# Editing a nanobody against an Mrr-like domain

The starting design is a 122-residue nanobody modelled against a Burkholderiales protein with a restriction system Mrr-like N-terminal domain. All structures and changes in binding here come from computation, not experiment.

Target sequence: MKTNYSTIDHAICAAIYSGADNFTRLTTQRSVMDLADSIAGQENTQPRKGYAPVFGWRILDRRLQALRKAGRIIYKGGRWQITTTPSCDDVGGEKP

Starting nanobody: QVQLVESGGGSAQPGGSLRLSCAVSGSISGIVYSGWFRQAPGKQRELVARIKFIGNRTNYADSVKGRFTISRDNGWNTVYLQSNSLKPEDSAVYYCNVVSESEDYPLIPEYWGQGTQVTVSS

Computed backbone of the complex, before any changes:
């Protein structure tokens, strides 16, 4: 099954908007980390992988980079900031 | 340059104790997590214990709960693993790990020590 990231991406953007605008603060957000931990748990149950376990913080990092690459957030002065175009309020999870 | 140096490994009898230390040196701007992993021959590297910078919340592998304790000093210069009630299955190379953030880069760097051997006689 393809992982749908729209829910965690929305949660990340909402957390940034509310002031959790660096990695440390984002890791304190239950709305984000409960989702990230769940996704990490799903990845860790795949028996065909010989790779080391992933953690929720790695999932968070991957989604931050995906959001940045898509132009939805920028990193400036040690803080994440939501861009005005495109908006994080759009559903962001259907594309890889 | 950031360096992690483990110490305190060695040999132990079953039921014994070892205290592992990880000295963190170099310029590191914001530790988020620190932890201990281990790898026995022929096995995947596994989490042993992790501590989050904010709130000092800890996570432990089920196999070590109640026996191992992770801690840190106030400056995060040193991270410790107190390993009690050691068993032969605890024998492995133990690695210190640090995850940090950077004001200059959006990427989250992860740092590893070179490892220290723990051997518990059977």
């Amino acid at each position: 099954m393809k992982t749908n990231y729209s829910t965690i991406d929305h949660a990340i953007c909402a957390a940034i908007y509310s002031g959790a605008d660096n990695f440390t603060r984002l890791t304190t957000q239950r709305s984000v980390m409960d989702l990230a931990d769940s996704i990490a748990g799903q990845e860790n149950t795949q028996p065909r992988k010989g790779y080391a376990p992933v953690f929720g913080w790695r999932i968070l990092d991957r989604r931050l980079q995906a959001l940045r690459k898509a132009g939805r957030i920028i990193y400036k002065g040690g803080r994440w900031q939501i861009t005005t175009t495109p908006s994080c309020d759009d559903v962001g999870g259907e594309k890889p | 340059q950031v360096q992690l140096v483990e110490s305190g490994g060695g040999s132990a009898q079953p039921g014994g104790s070892l205290r592992l230390s990880c000295a963190v040196s170099g310029s590191i701007s914001g530790i988020v997590y620190s932890g201990w992993f281990r790898q026995a021959p022929g096995k995947q590297r596994e989490l042993v214990a992790r501590i989050k910078f904010i709130g000092n919340r800890t996570n432990y592998a089920d196999s070590v709960k109640g026996r191992f304790t992770i801690s840190r000093d106030n400056g995060w210069n040193t991270v410790y693993l107190q390993s009690n009630s050691l068993k032969p299955e605890d024998s492995a190379v133990y690695y210190c790990n640090v995850v940090s953030e950077s004001e200059d880069y959006p990427l989250i760097p992860e740092y590893w020590g070179q490892g220290t051997q723990v051997t518990v006689s059977s």

Numbering runs sequentially along each chain, without an antibody scheme.

The nanobody's CDR3 loop stretches from target F23 and T24, past helical W57, R58, D61, Q65 and R68, to Y75, G78 and W80. CDR1 meets target F23 and W57, CDR2 lies by T24, T27, T28 and R30, and the framework reaches G50 and F55. Each variant edits the current lead, meaning the best design so far, and is compared with it.

## 1. What does I108R do in CDR3?

I108R is predicted to be severely damaging. The isoleucine nestles against target F23, W57 and D61, whereas the arginine variant has no reliable pose. Although arginine could in principle pair with D61, a long, charged chain probably suits the aromatic surroundings poorly.

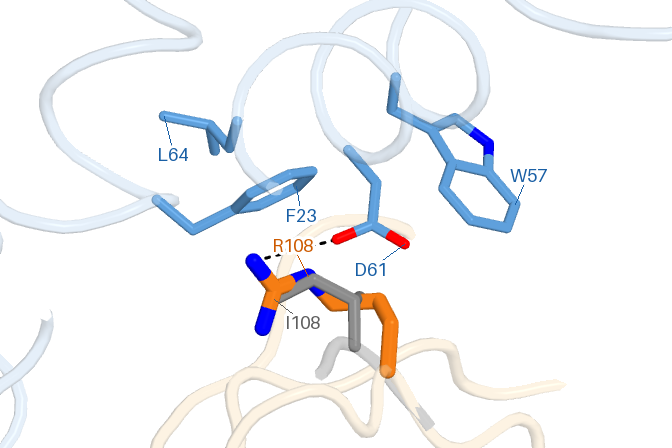
I108R beside target F23, W57, D61 and L64, with the old side chain gray, the new one orange and target residues blue. These views use one predicted model apiece and draw its polar contacts as dashes; the discussion ignores those that don't recur across predictions.

## 2. How does Y33D fare in CDR1?

Predicted binding is much weaker with Y33D. The tyrosine rests against target W57, and with aspartate the complex cannot be modelled confidently. A small, charged group is probably a poor substitute for a broad ring beside tryptophan.

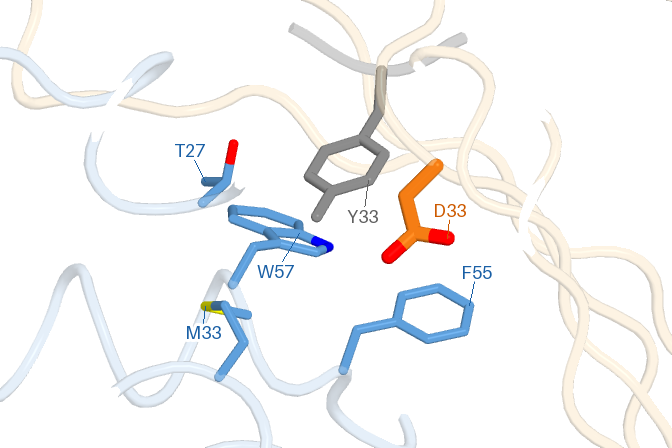
Y33D with target T27, M33, F55 and W57.

## 3. What follows from E110L in CDR3?

The E110L variant is a far poorer predicted binder. The glutamate lies against target W57 and forms a salt bridge with R58. Leucine cannot supply that charge pairing, which may be why no dependable pose emerges.

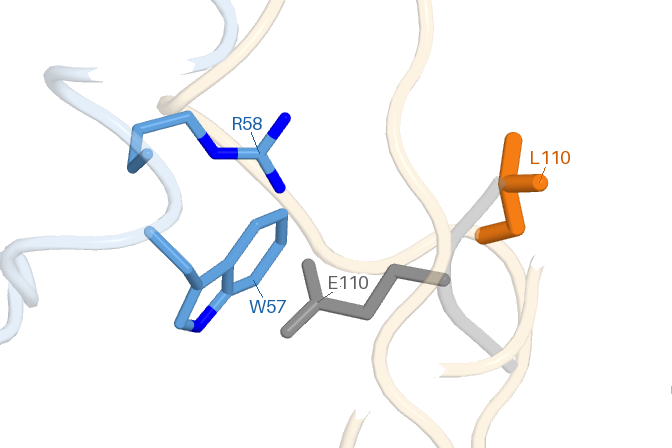
E110L, laid onto the earlier design's pose, with target W57 and R58.

## 4. What is the effect of V99I in CDR3?

V99I is predicted to be tolerated, with essentially no change. Isoleucine touches target W57 just as valine does, so there seems to be room for an extra carbon. Elsewhere, binder Q44 loses its hydrogen bond to the target G50 backbone. The starting design remains the current lead.

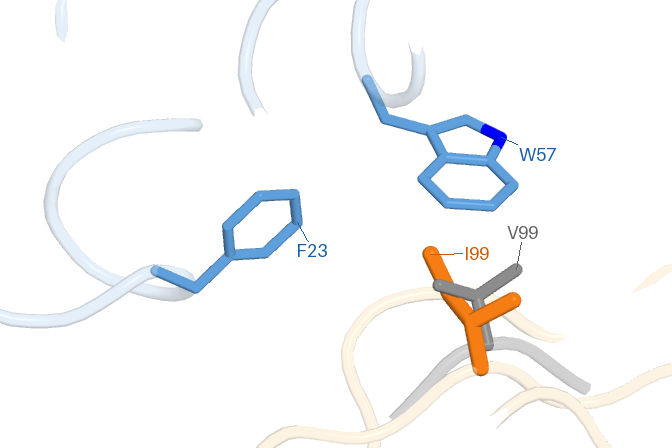
V99I with target F23 and W57.

## 5. How does I108M compare in CDR3?

With I108M, the nanobody is predicted to bind far worse. Isoleucine's fit against target F23, W57 and D61 gives way to an uncertain pose. Methionine is also hydrophobic, but flexible and unbranched, which suggests that shape matters here as well as greasiness.

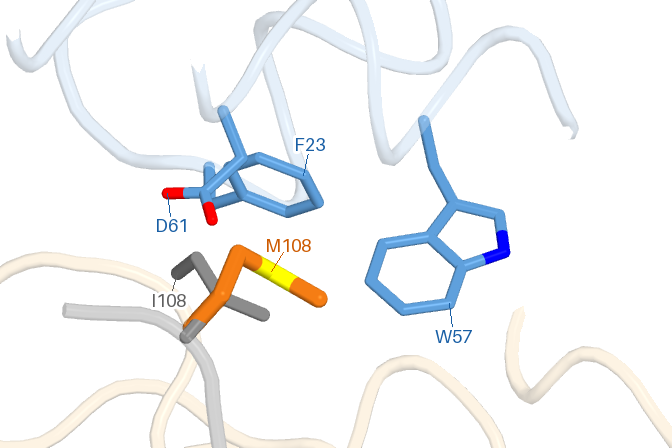
I108M with target F23, W57 and D61.

## 6. What happens with Y33L in CDR1?

Y33L is predicted to be very damaging. The tyrosine ring that meets target W57 is gone, and no trustworthy pose is found. Leucine is nonpolar but lacks a flat face, so this result and Y33D together point to a need for an aromatic ring.

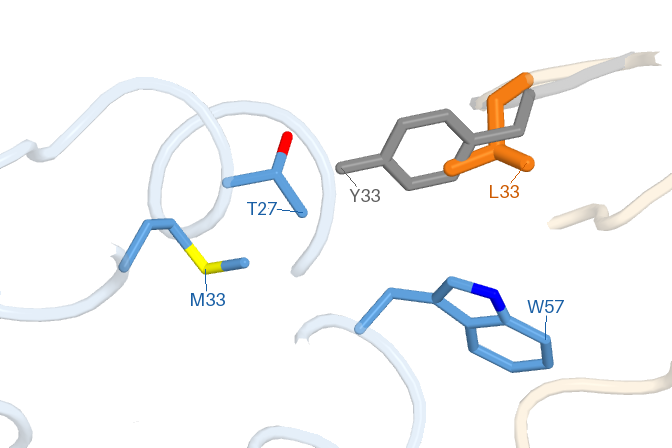
Y33L with target T27, M33 and W57.

## 7. What does Y33F do in CDR1?

Y33F is predicted to be advantageous and becomes the current lead. Phenylalanine keeps the contact with target W57, suggesting that the ring matters and the hydroxyl is dispensable.

Binder E101 gains contact with target N22, while binder K52 loses its hydrogen bond to the target T27 backbone. Binder R57 is also no longer close to the similarly charged target R30. Easing that repulsion may help, though the cause of the gain is uncertain.

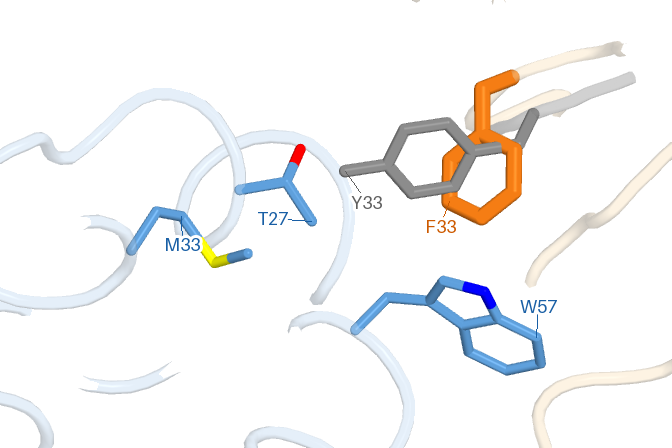
Y33F with target T27, M33 and W57.

## 8. How does S102D fare in CDR3?

Predicted binding is about the same with S102D, and the edit is not kept. Serine and aspartate both hydrogen-bond to target Y75 through their backbone, which probably explains why swapping the side chain matters little.

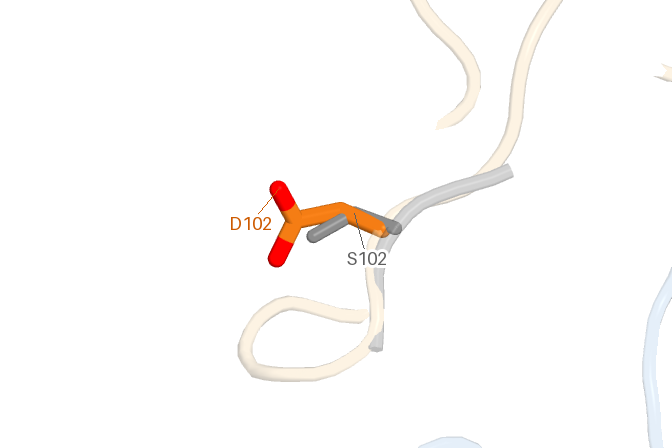
S102D, with no target residue close enough to be drawn.

## 9. What is the effect of E110K in CDR3?

E110K makes a much poorer predicted binder. Glutamate's contact with target W57 and salt bridge to R58 give way to a complex that cannot be placed reliably. Lysine would bring a positive charge toward the arginine, but neutral leucine also fares badly, so losing the negative charge may be enough.

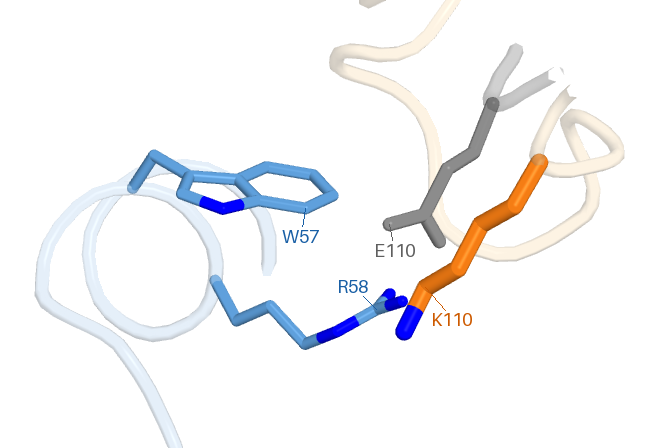
E110K, laid onto the earlier design's pose, with target W57 and R58.

## 10. What follows from R50S in CDR2?

The R50S variant is predicted to bind much worse. The arginine only grazes target F55 and W57, yet serine leaves the pose unresolved. Such light contacts do not explain so large a loss.

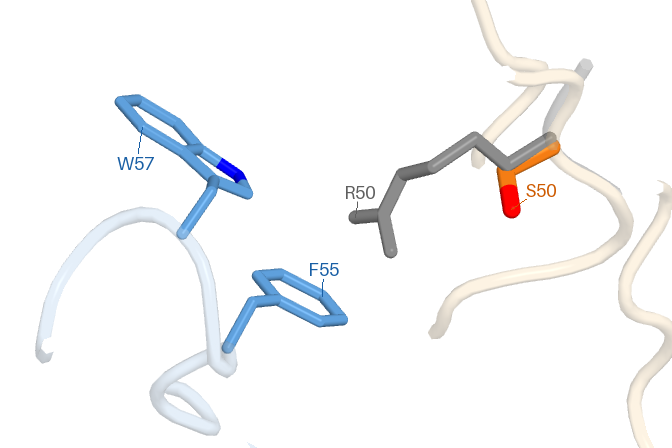
R50S, laid onto the earlier design's pose, with target F55 and W57.

## 11. How does K52R compare in CDR2?

Predicted binding is stronger with K52R, which joins Y33F in the current lead. The lysine hardly reaches target T27, whereas arginine hydrogen-bonds to its backbone and leans on T28. Its longer reach and broad hydrogen-bonding tip probably suit this threonine patch.

Binder F33 now touches target T27 too. The gain comes even though binder E101 leaves target N22 and binder R57 again approaches target R30.

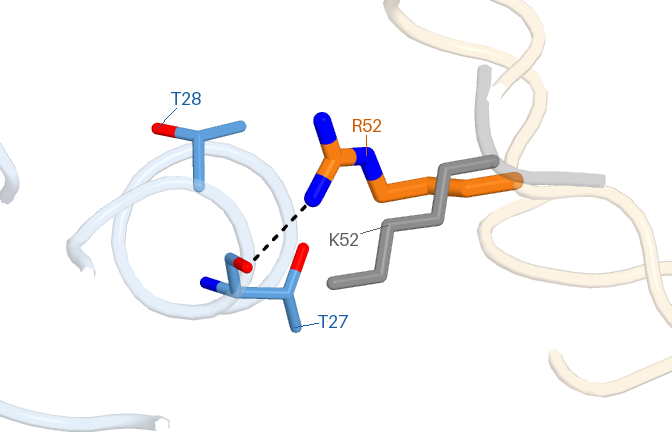
K52R with target T27 and T28.

## 12. What happens with V99L in CDR3?

V99L is predicted to be damaging. Leucine still touches target W57, and binder E101 regains target N22, so the contacts offer no clear cause. Valine and the tolerated isoleucine both branch next to the backbone, a shape that may fit better here.

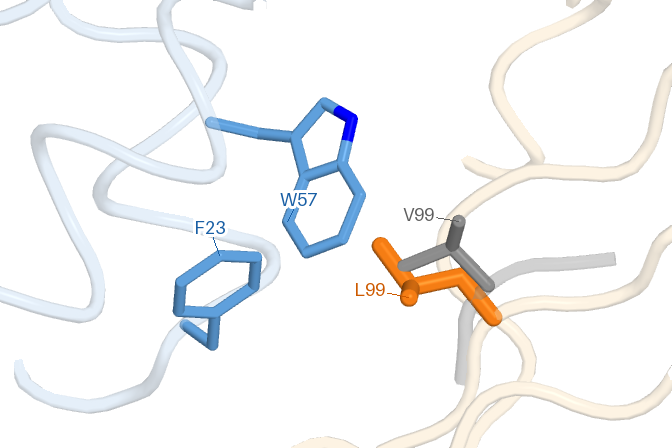
V99L with target F23 and W57.

## 13. What does E103D do in CDR3?

E103D gives a poorer predicted binder. Glutamate makes a backbone-to-backbone hydrogen bond with target G78, while aspartate loses it and merely brushes Y75. The charge is unchanged, so the shorter side chain may alter how the loop sits.

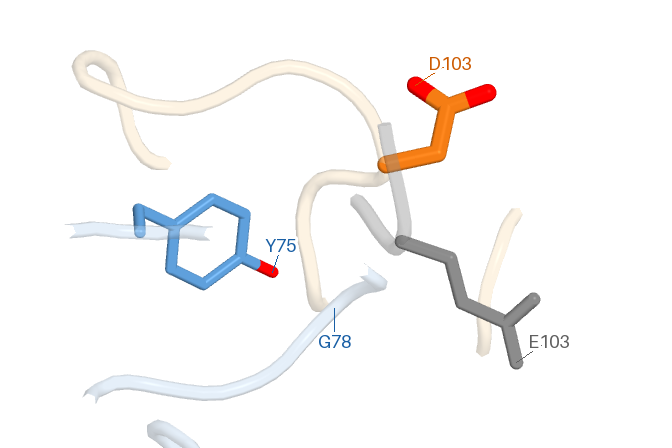
E103D with target Y75 and G78.

## 14. How does Y105S fare in CDR3?

The Y105S variant is predicted to bind better and becomes the current lead. Both tyrosine and serine make only glancing contact with target Y75, but binder E103 now also nestles against target G78. Removing a bulky ring that does little at the interface may let the loop settle closer.

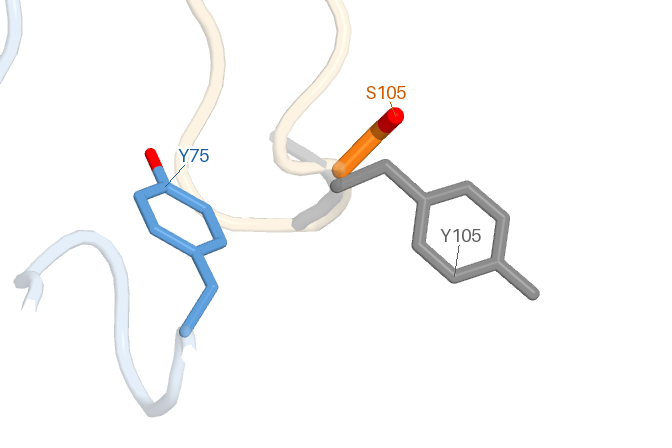
Y105S with target Y75.

## 15. What is the effect of I108P in CDR3?

Predicted binding is far weaker with I108P. Proline keeps isoleucine's contacts with target F23 and D61 but misses W57, and binder E103 loses its close fit with target G78. New contacts from binder V32 to target T24 and T27, and from binder L107 to target Q65, do not compensate. As with arginine and methionine, the likely problem is losing isoleucine's particular shape.

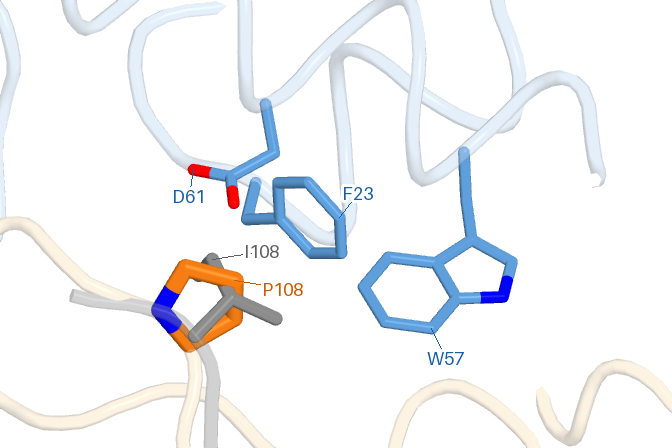
I108P with target F23, W57 and D61.

## 16. What follows from E101K in CDR3?

E101K is predicted to be highly damaging. Glutamate rests against target F23 and hydrogen-bonds to the backbone of F23 and T24 and to the T24 side chain. Lysine scarcely meets T24, and binder E103 also loses its snug contact with target G78. This site appears to need a hydrogen-bond acceptor, and lysine's tip can only donate.

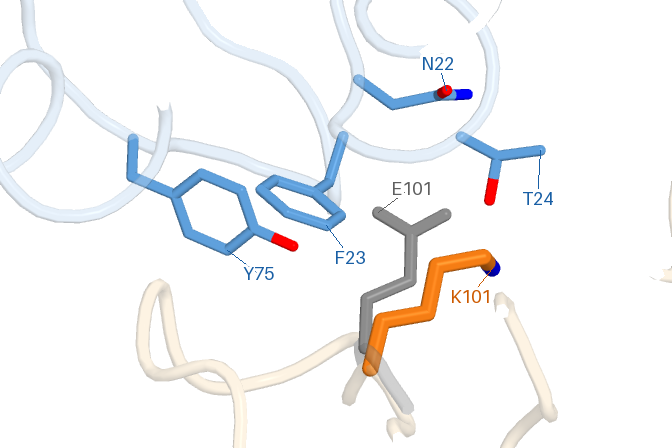
E101K with target N22, F23, T24 and Y75.

## 17. How does P106T compare in CDR3?

With P106T, the nanobody is a much poorer predicted binder. Threonine retains proline's backbone hydrogen bond to target Q65 but loses its contacts with R68, Y75 and W80. Binder E101 and S102 also lose hydrogen bonds to target F23 and Y75, respectively.

Binder S105 gains contact with target Y75, and binder I108 a backbone hydrogen bond to target D61, without rescuing the variant. Proline's rigid ring probably both fills this site and shapes the loop.

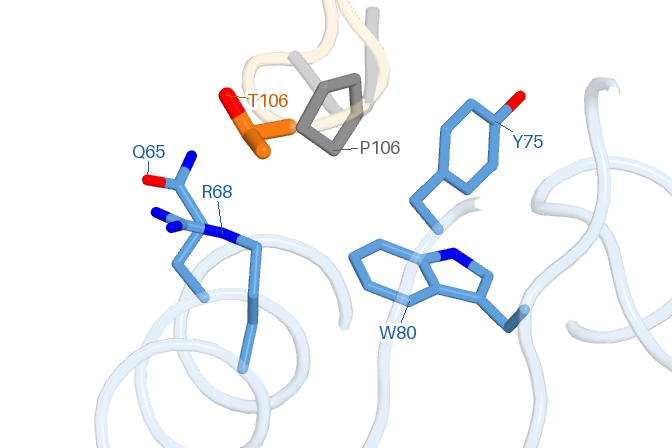
P106T with target Q65, R68, Y75 and W80.

## 18. What happens with R50V in CDR2?

The R50V variant is predicted to bind far worse. Arginine skims target F55 and W57, while valine makes no consistent target contact. Binder S105 gains a backbone hydrogen bond to target Y75, and binder E103 fits less closely against target G78. These shifts hardly explain the loss. Since serine also fares badly, arginine may support the nanobody's own binding surface.

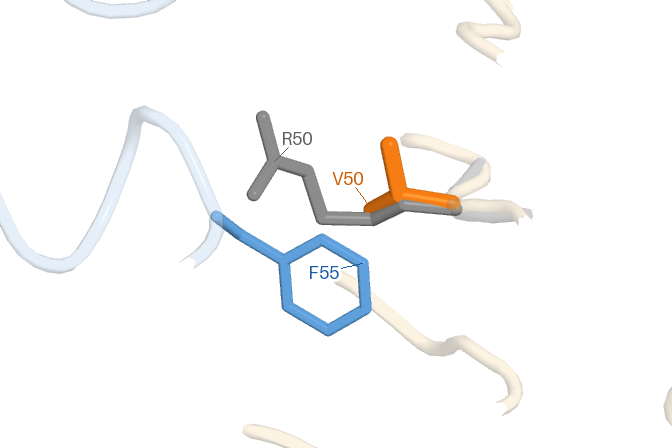
R50V with target F55, showing the old binder laid onto the new pose.

## What does this target want from a binder?

The best design carries Y33F, K52R and Y105S. It is predicted to bind far better than the starting nanobody, and its interface is modelled with confidence.

Final nanobody: QVQLVESGGGSAQPGGSLRLSCAVSGSISGIVFSGWFRQAPGKQRELVARIRFIGNRTNYADSVKGRFTISRDNGWNTVYLQSNSLKPEDSAVYYCNVVSESEDSPLIPEYWGQGTQVTVSS

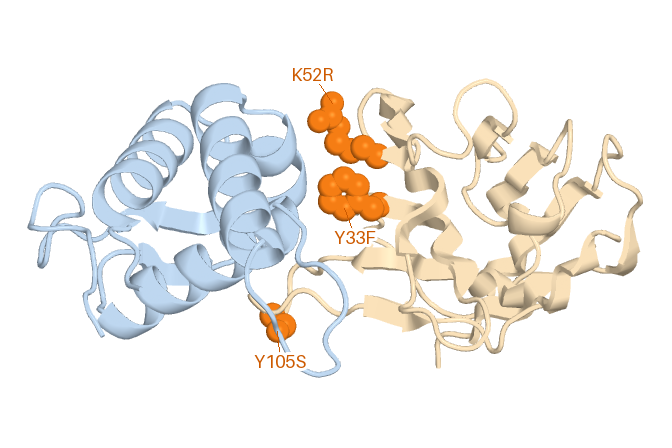
The final complex, with the target pale blue, the binder pale orange and side chains that differ from the start as orange spheres.

Around target F23 and W57, the predictions favor well-shaped nonpolar side chains: an aromatic ring at binder position 33, preferably phenylalanine, isoleucine at 108, and valine or isoleucine at 99. Against target R68, Y75 and W80, they favor binder P106.

Among polar contacts, they favor binder E101 for hydrogen bonds to target F23 and T24, binder E110 for the salt bridge to target R58, and binder R52 beside target T27 and T28. Near target Y75 and G78, binder position 103 does better with glutamate than aspartate, 105 prefers serine to tyrosine, and 102 accepts serine or aspartate.

The predictions argue against reversing the charge of binder E101 or E110, treating hydrophobic side chains as interchangeable, and shortening binder R50, however light its contact with the target looks.